Designing a minibinder against a Selenomonas montiformis adenylyltransferase/cytidyltransferase family protein

The starting design is an 83-residue helical minibinder that lays its long first helix across the target, with support from its N-terminal loop and third helix. The target is an adenylyltransferase/cytidyltransferase family protein from Selenomonas montiformis, or possibly one domain of it. All structures and binding effects here are model predictions, and experiments could show something different.

Target sequence: MKISDVVAKHKKYHVGYIAGVFDLFHIGHLNMFKRAKEQCEYLIVGVVPDEDVIASKHTEPFVPFDERIEMVRSCRYVDEAVRIPVGYGDTDVAWRSLHFDVQFSGSDYEHDPVWLRKKEWLEERGSTMVFFPYTQSTSSTKLKKLIAERLI

Starting binder sequence: MKKKYKNGELAKIQIRIMKTYIRIELKIAKELLKLAESEKQKEQAKEAIKKLKKYKKGVDKGKVKHKDLKKLFRKFIKNFLKN

Folding the sequences together gives this model.
Amino acid sequence: MKISDVVAKHKKYHVGYIAGVFDLFHIGHLNMFKRAKEQCEYLIVGVVPDEDVIASKHTEPFVPFDERIEMVRSCRYVDEAVRIPVGYGDTDVAWRSLHFDVQFSGSDYEHDPVWLRKKEWLEERGSTMVFFPYTQSTSSTKLKKLIAERLI
Amino acid sequence: MKKKYKNGELAKIQIRIMKTYIRIELKIAKELLKLAESEKQKEQAKEAIKKLKKYKKGVDKGKVKHKDLKKLFRKFIKNFLKN
Repeated sequence: MKISDVVAKHKKYHVGYIAGVFDLFHIGHLNMFKRAKEQCEYLIVGVVPDEDVIASKHTEPFVPFDERIEMVRSCRYVDEAVRIPVGYGDTDVAWRSLHFDVQFSGSDYEHDPVWLRKKEWLEERGSTMVFFPYTQSTSSTKLKKLIAERLI
Repeated sequence: MKKKYKNGELAKIQIRIMKTYIRIELKIAKELLKLAESEKQKEQAKEAIKKLKKYKKGVDKGKVKHKDLKKLFRKFIKNFLKN
């Protein structure tokens, strides 16, 4: 018998966390959840309410919060969908509330000093952050840009 | 403007997360008990299972803190691997 074999049978993390707006839900969102769930036993996804999107991005989301969170909650990889307690990307508040072992983020932030400081903050407390490689896929930004171009 | 969780929502989420940690840790401890080779390993796994079951009974009453649960399991794994 090898004790290391037992540990290896279980996913690397107990509780994982992703935060986002998830406007115009698409396959890229779903793939991110799938990749996260491969590494954690329980995946919590925080969805930003409309007022916080407006406050931070200065534009209303295309899809209202109640619908965005329902889409997220319906994904097979998501164990719990929650309203984010504070603005988008506030790792310290989320961790103090939810006590997750890992936060997952897209690779867009992999070299961002602000996000790297968030990772360090988590690691000082026994948690961590994992950045996923970006796979070329549909994104809300891409769709919004395409729509704007066609209206001109 | 920043918004907090709605009344009672945070407590319910924290209880579910705590139960999830206990469920995962109980599963691991029971698997390690089955694979234990020494009497000391068996004792350590049985004690961890007993403590985790006690925590499970206490979680709905708010008697279990996340830090205490995490510390218990890390200590169990560390000691089990030494034997």

Along the first helix, binder Arg16 forms a salt bridge with target Glu80, Ile17 rests against target Ile44 and Leu98, and Tyr21 hydrogen-bonds to target Asp101. Farther along, binder Glu31, Leu32 and Leu35 meet target Val6. Each variant edits the binder of the best design so far and is compared with that design.

The first variant changes leucine 10 to lysine and arginine 16 to asparagine, and it ranks lower. Binder Leu10 had lain against target Ser97, and neutral asparagine cannot reproduce the salt bridge to target Glu80. Either loss could matter, but the variant has no reliable pose to inspect.

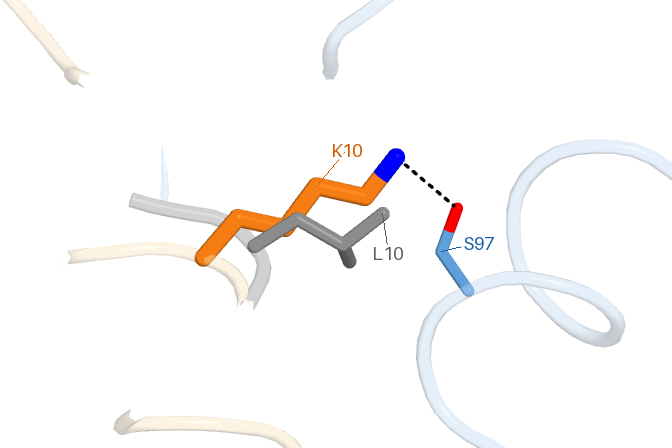
Leucine 10 to lysine near target Ser97, with the old side chain in gray, the new one in orange and target residues in blue. In every panel, a dashed line is a polar contact in that particular model; the discussion ignores those that don't recur across predictions.

With lysine 27 to serine and glutamine 41 to phenylalanine, predicted binding is greatly reduced. Binder Lys27 had leaned on target His10, while Gln41, in the second helix, only grazed target Ile3. Serine may be too short to reach the histidine, though the binder's placement is again too uncertain to tell.

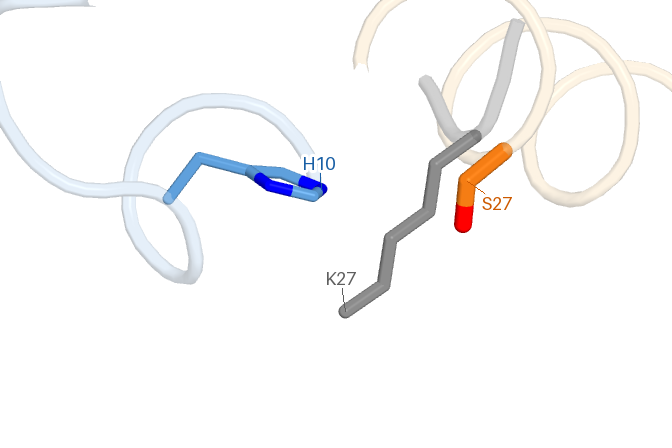
Lysine 27 to serine near target His10, with the variant laid onto the earlier pose.

Changing lysine 3 to leucine and tyrosine 21 to arginine gives a variant that ranks higher. In the binder's loop, Leu3 settles against target Pro49, Glu51 and Pro85, where lysine made little contact. Binder Arg21 keeps the hydrogen bond to the backbone of target His99 and pairs its positive charge with target Asp101. Either edit could be helping, and both are carried forward.

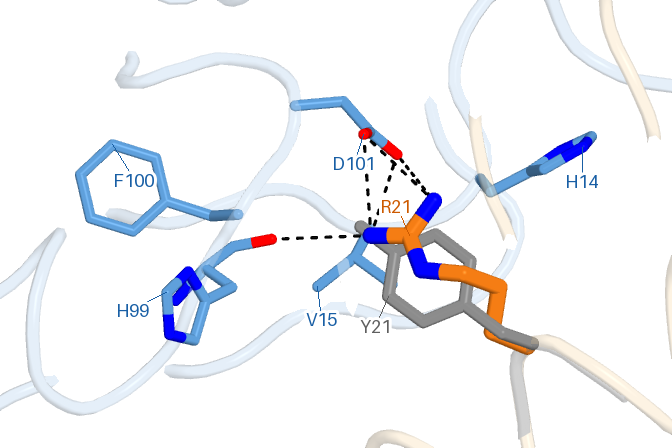
Tyrosine 21 to arginine, with target His14, Val15, His99, Phe100 and Asp101.

Leucine 3 to phenylalanine, together with arginine 16 to histidine, underperforms in silico. Binder Phe3 trades leucine's contacts for target Arg83, and His16 hydrogen-bonds to target Tyr42 instead of pairing with Glu80. Both variants that remove this salt bridge have fallen behind, which suggests it is useful.

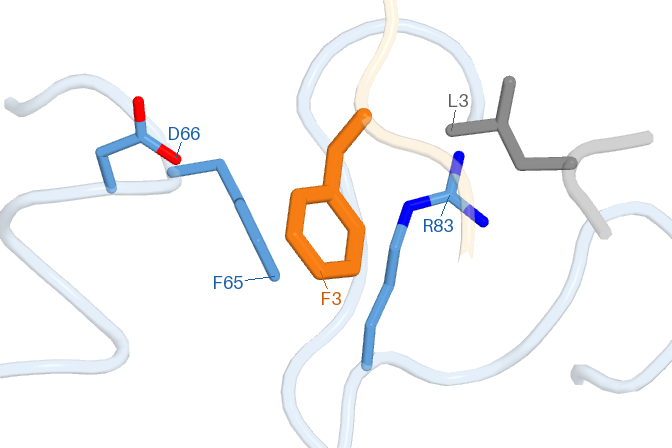
Leucine 3 to phenylalanine near target Phe65, Asp66 and Arg83, with the old binder laid onto the new pose.

After leucine 3 to tryptophan and threonine 20 to valine, predicted binding is essentially unchanged. Binder Trp3 lies against target Arg83 and Pro85, so a large ring can be accommodated. Binder Val20 meets target Tyr42 as the similarly shaped threonine did. Neither edit is kept.

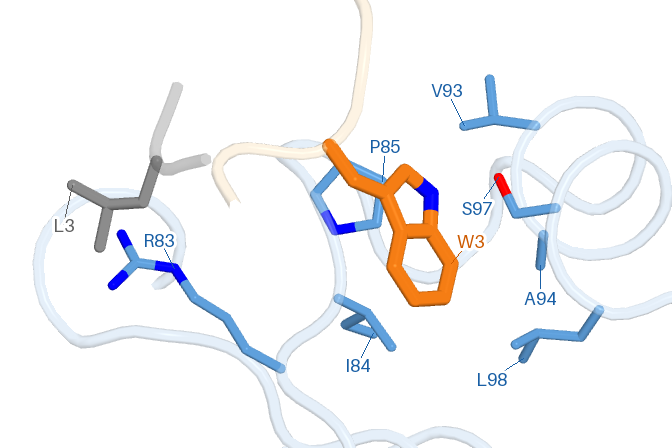
Leucine 3 to tryptophan near target Arg83, Pro85 and Leu98, with the old binder laid onto the new pose.

A variant carrying leucine 3 to methionine and lysine 27 to tyrosine ranks worse. Binder Met3 touches target Pro85 and Val86, and Tyr27 stays against target His10. However, neighboring binder Glu31 loses its hydrogen bond to that histidine, a possible cost of the bulky ring.

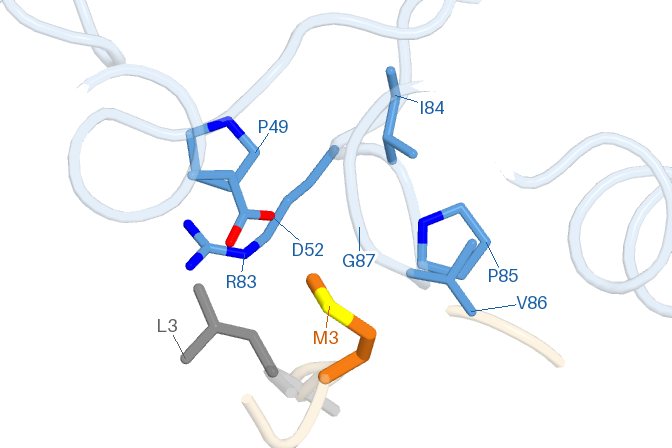
Leucine 3 to methionine, with target Pro49, Pro85 and Val86 among the surrounding residues.

Arginine 21 to serine with glutamate 31 to methionine ranks far lower. Small Ser21 gives up the binder's bonds to target His99 and Asp101. Binder Met31 touches target Met1 and Val6, but cannot replace glutamate's salt bridge to target Lys9 or its hydrogen bond to His10. Two polar attachments vanish together, so their costs cannot be separated.

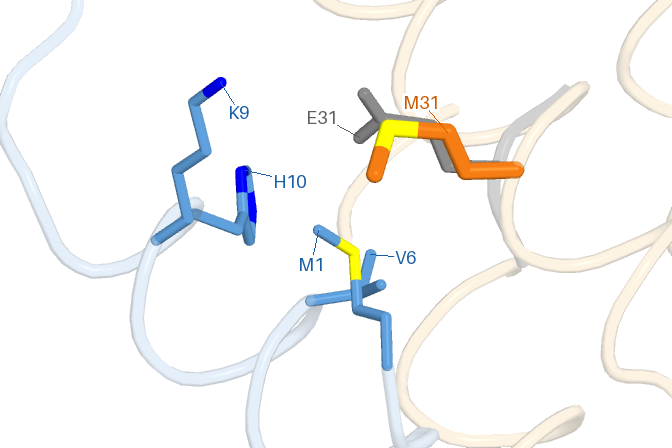
Glutamate 31 to methionine, with target Met1, Val6, Lys9 and His10.

Predicted binding is reduced by glutamine 14 to histidine and arginine 74 to asparagine. The amide of binder Gln14 had hydrogen-bonded to the backbone of target Ser97, which the stiffer histidine only brushes. Binder Arg74 had just a marginal contact with target Gly126, making the lost hydrogen bond the likelier cause.

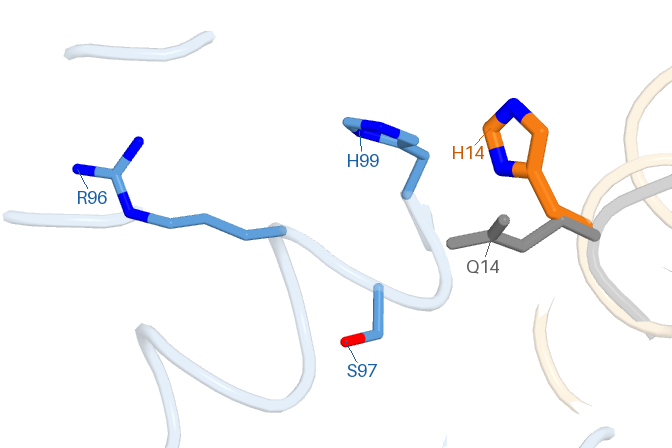
Glutamine 14 to histidine, with target Arg96, Ser97 and His99.

The variant with threonine 20 to alanine and phenylalanine 73 to tyrosine outperforms the best design so far in silico. Binder Ala20 still reaches target Tyr42, while Tyr73, in the third helix, makes fuller contact with target His14. Binder Glu25 also gains a hydrogen bond to His14, so a closer fit there may be responsible. Both edits stay.

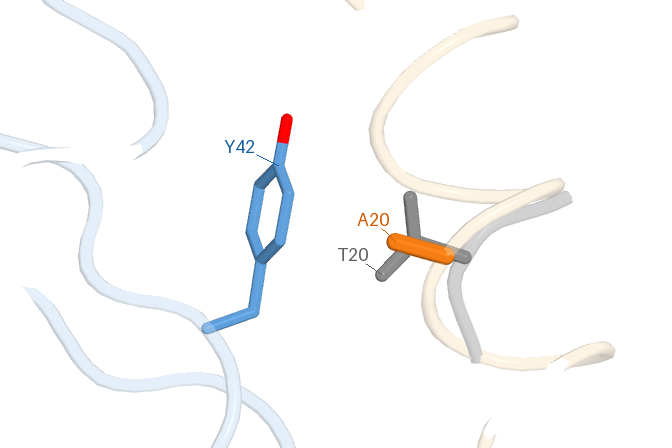
Threonine 20 to alanine beside target Tyr42.

When isoleucine 17 to lysine is combined with histidine 66 to threonine, the design ranks much worse. Binder Ile17 had covered target Val15, Ile44 and Leu98. Lysine hydrogen-bonds to the backbone of target Leu98 but brings a charge into this greasy patch, which is probably costly. Binder Thr66 loses touch with target His99, and the whole pose shifts.

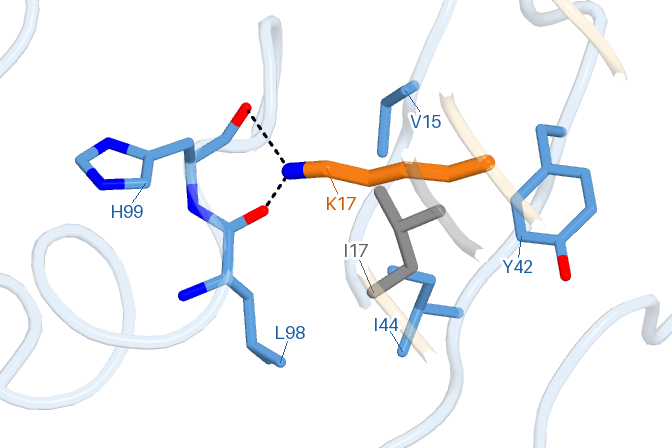
Isoleucine 17 to lysine, with target Val15, Tyr42, Ile44, Leu98 and His99.

Tyrosine 5 to tryptophan and phenylalanine 80 to tryptophan leave the ranking about level. Binder Trp5 exchanges a hydrogen bond to the backbone of target Arg83 for contact with target Ile84, Pro85 and Ser97, perhaps an even trade. Binder Trp80, like the phenylalanine, hardly reaches target Ile3. The edits are set aside.

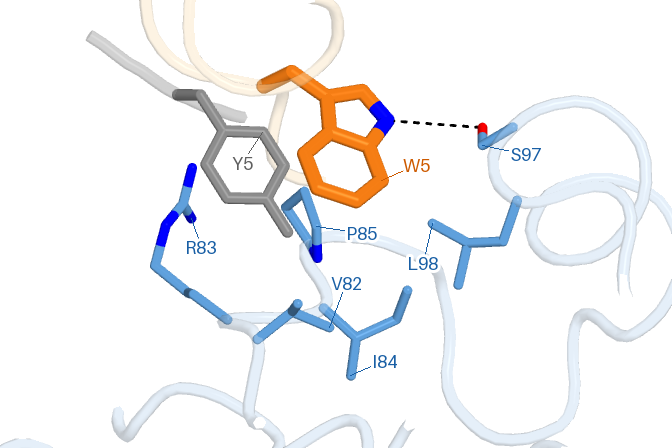
Tyrosine 5 to tryptophan, with target Arg83, Ile84, Pro85 and Ser97 among its neighbors.

With lysine 4 to glycine and histidine 66 to phenylalanine, predicted binding is improved. The binder's backbone hydrogen bond to target Arg83 passes from position 4 to Leu3. Glycine may let the loop settle, and it removes a positive charge near that arginine. Binder Phe66 keeps a ring against target His99, now a nonpolar one. The pair is carried forward.

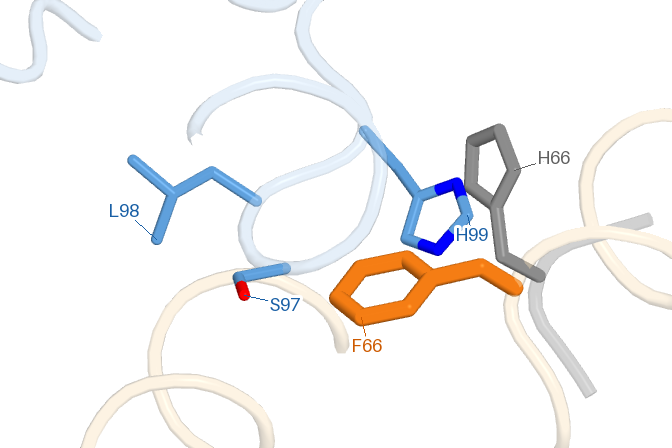
Histidine 66 to phenylalanine, with target Ser97, Leu98 and His99.

Pairing tyrosine 5 to tryptophan with isoleucine 17 to arginine yields a variant that ranks far worse. Binder Arg17 reaches the backbone of target Leu98, but again puts a charge beside target Val15 and Ile44. Binder Trp5 moves onto target Pro85 and Tyr88, while Leu3 loses contacts. Since Trp5 was tolerated in an earlier background, arginine is the stronger suspect.

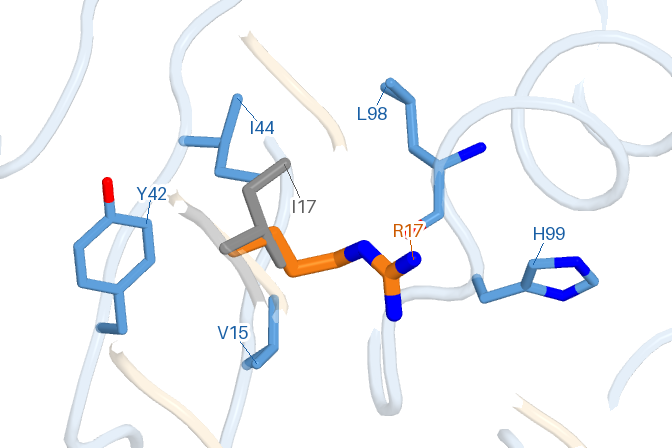
Isoleucine 17 to arginine, with target Val15, Tyr42, Ile44, Leu98 and His99.

Alanine 20 to phenylalanine and lysine 27 to glutamine make little difference to predicted binding. Binder Phe20 spreads from target Tyr42 onto His14, Val15 and Glu41, but binder Ile17 loses target Leu98. Binder Gln27 preserves the contact with target His10. Added contact does not guarantee a gain, and neither edit is retained.

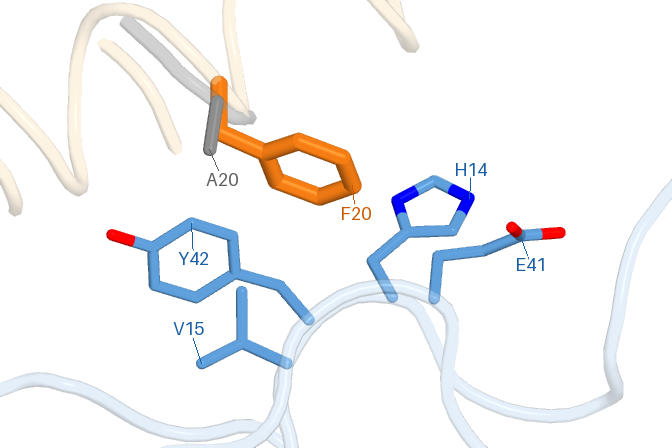
Alanine 20 to phenylalanine, with target His14, Val15, Glu41 and Tyr42.

The combination of isoleucine 13 to valine and isoleucine 28 to phenylalanine ranks lower. The shorter binder Val13 keeps target Glu80 but loses Val82. Binder Phe28 extends beyond target His10 to Val6 and Val7, and may crowd its neighbors, since binder Lys27 and Glu31 each lose a contact.

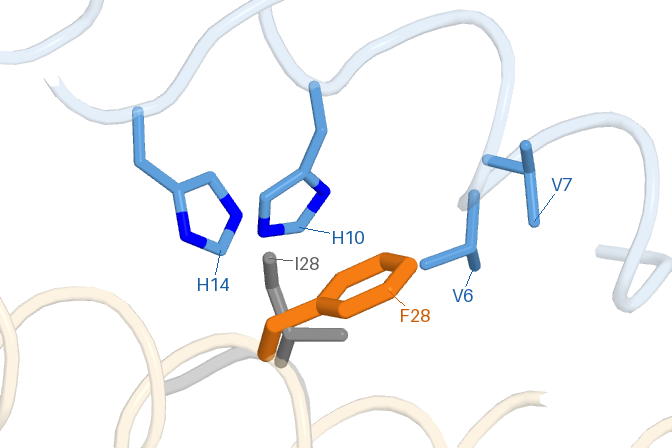
Isoleucine 28 to phenylalanine, with target Val6, Val7, His10 and His14.

A variant with lysine 34 to alanine and leucine 35 to valine ranks better. Binder position 34 has no lasting target contact either way, though alanine generally favors a helix. Binder Val35 keeps target Met1, Ile3 and Val6 and adds Lys2, while binder Glu25 and Ile28 come against target His14. The smaller side chain may let the helix sit closer. Both edits are kept.

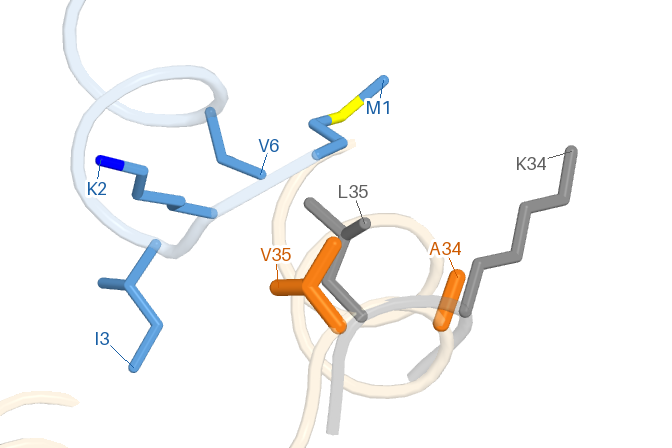
Leucine 35 to valine and lysine 34 to alanine, with target Met1, Lys2, Ile3 and Val6.

Following arginine 21 to aspartate and leucine 81 to isoleucine, the design ranks about the same. Binder Asp21 sits near the like-charged target Asp101, but it hydrogen-bonds to target His14, and binder Lys70 takes over the salt bridge to Asp101. These replacements may explain why the charge reversal is tolerated. Binder position 81 loses only a faint contact with target Ile3. Neither edit is adopted.

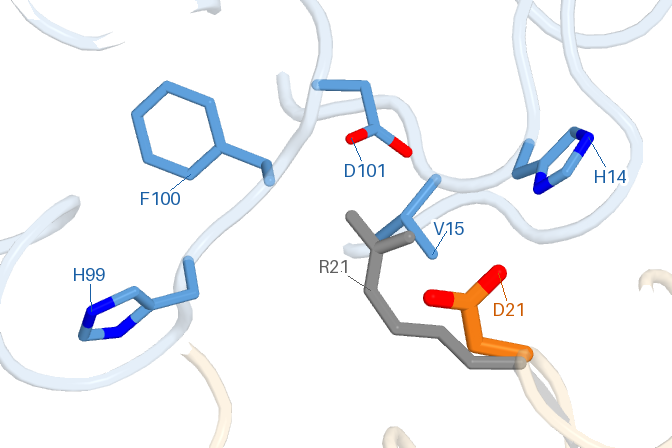
Arginine 21 to aspartate, with target His14, Val15, His99, Phe100 and Asp101.

Glycine 4 to glutamine with isoleucine 17 to lysine underperforms badly in silico. Binder Gln4 finds no stable partner. Binder Lys17 touches more of the target than isoleucine did, adding Val15 and Tyr42, yet its charge again lies against Ile44 and Leu98. Three large drops with different accompanying edits point to charge at position 17 as the problem.

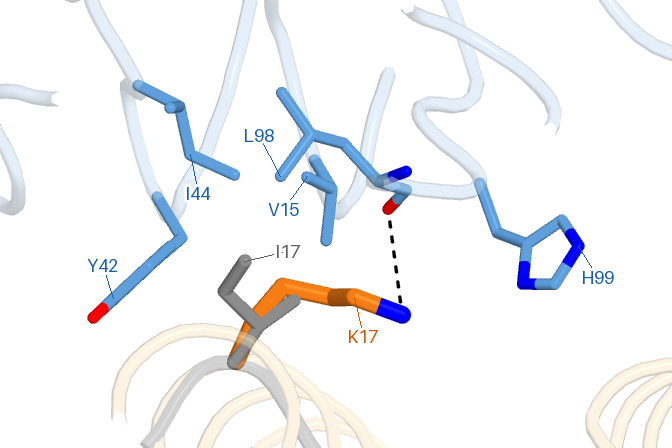
Isoleucine 17 to lysine, shown with target Val15, Tyr42, Ile44, Leu98 and His99.

The best design overall carries Leu3, Gly4, Ala20, Arg21, Ala34, Val35, Phe66 and Tyr73. It ranks far higher than the start, and its interface is predicted with confidence. Because the edits arrived in pairs, their individual contributions remain uncertain.

Final binder sequence: MKLGYKNGELAKIQIRIMKARIRIELKIAKELLAVAESEKQKEQAKEAIKKLKKYKKGVDKGKVKFKDLKKLYRKFIKNFLKN

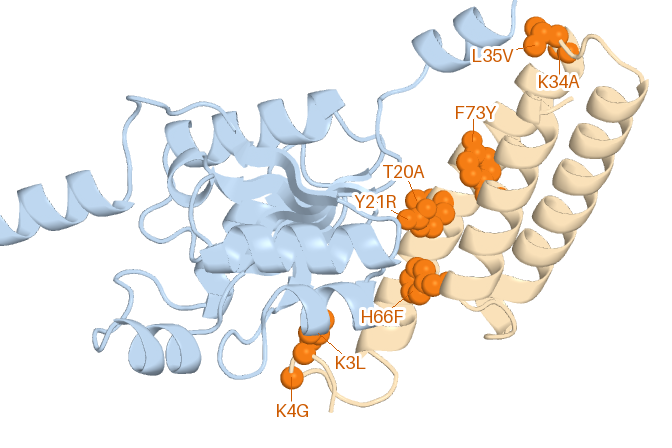
The final complex, with the target in pale blue, the binder in pale orange and side chains that differ from the start as orange spheres.

Against this target, the predictions favor a nonpolar side chain such as isoleucine at binder position 17, over target Ile44 and Leu98. They also favor isoleucines at 13 and 28, leucine at 3 beside target Pro85, a flexible glycine at 4, and a compact valine at 35 against the target's N-terminus. Aromatic rings at binder positions 66 and 73 suit target His99 and His14.

The favored polar contacts are binder Gln14 to the backbone of target Ser97, Arg16 to target Glu80, and Glu31 to target Lys9 and His10. Target Asp101 appears to accept a positive partner from either binder position 21 or 70, and position 20 tolerates a range of sizes. The predictions argue against shortening binder residues 13 or 27, placing bulky rings at 27 or 28, dropping polar bonds without replacement and, most consistently, putting a positive charge at position 17.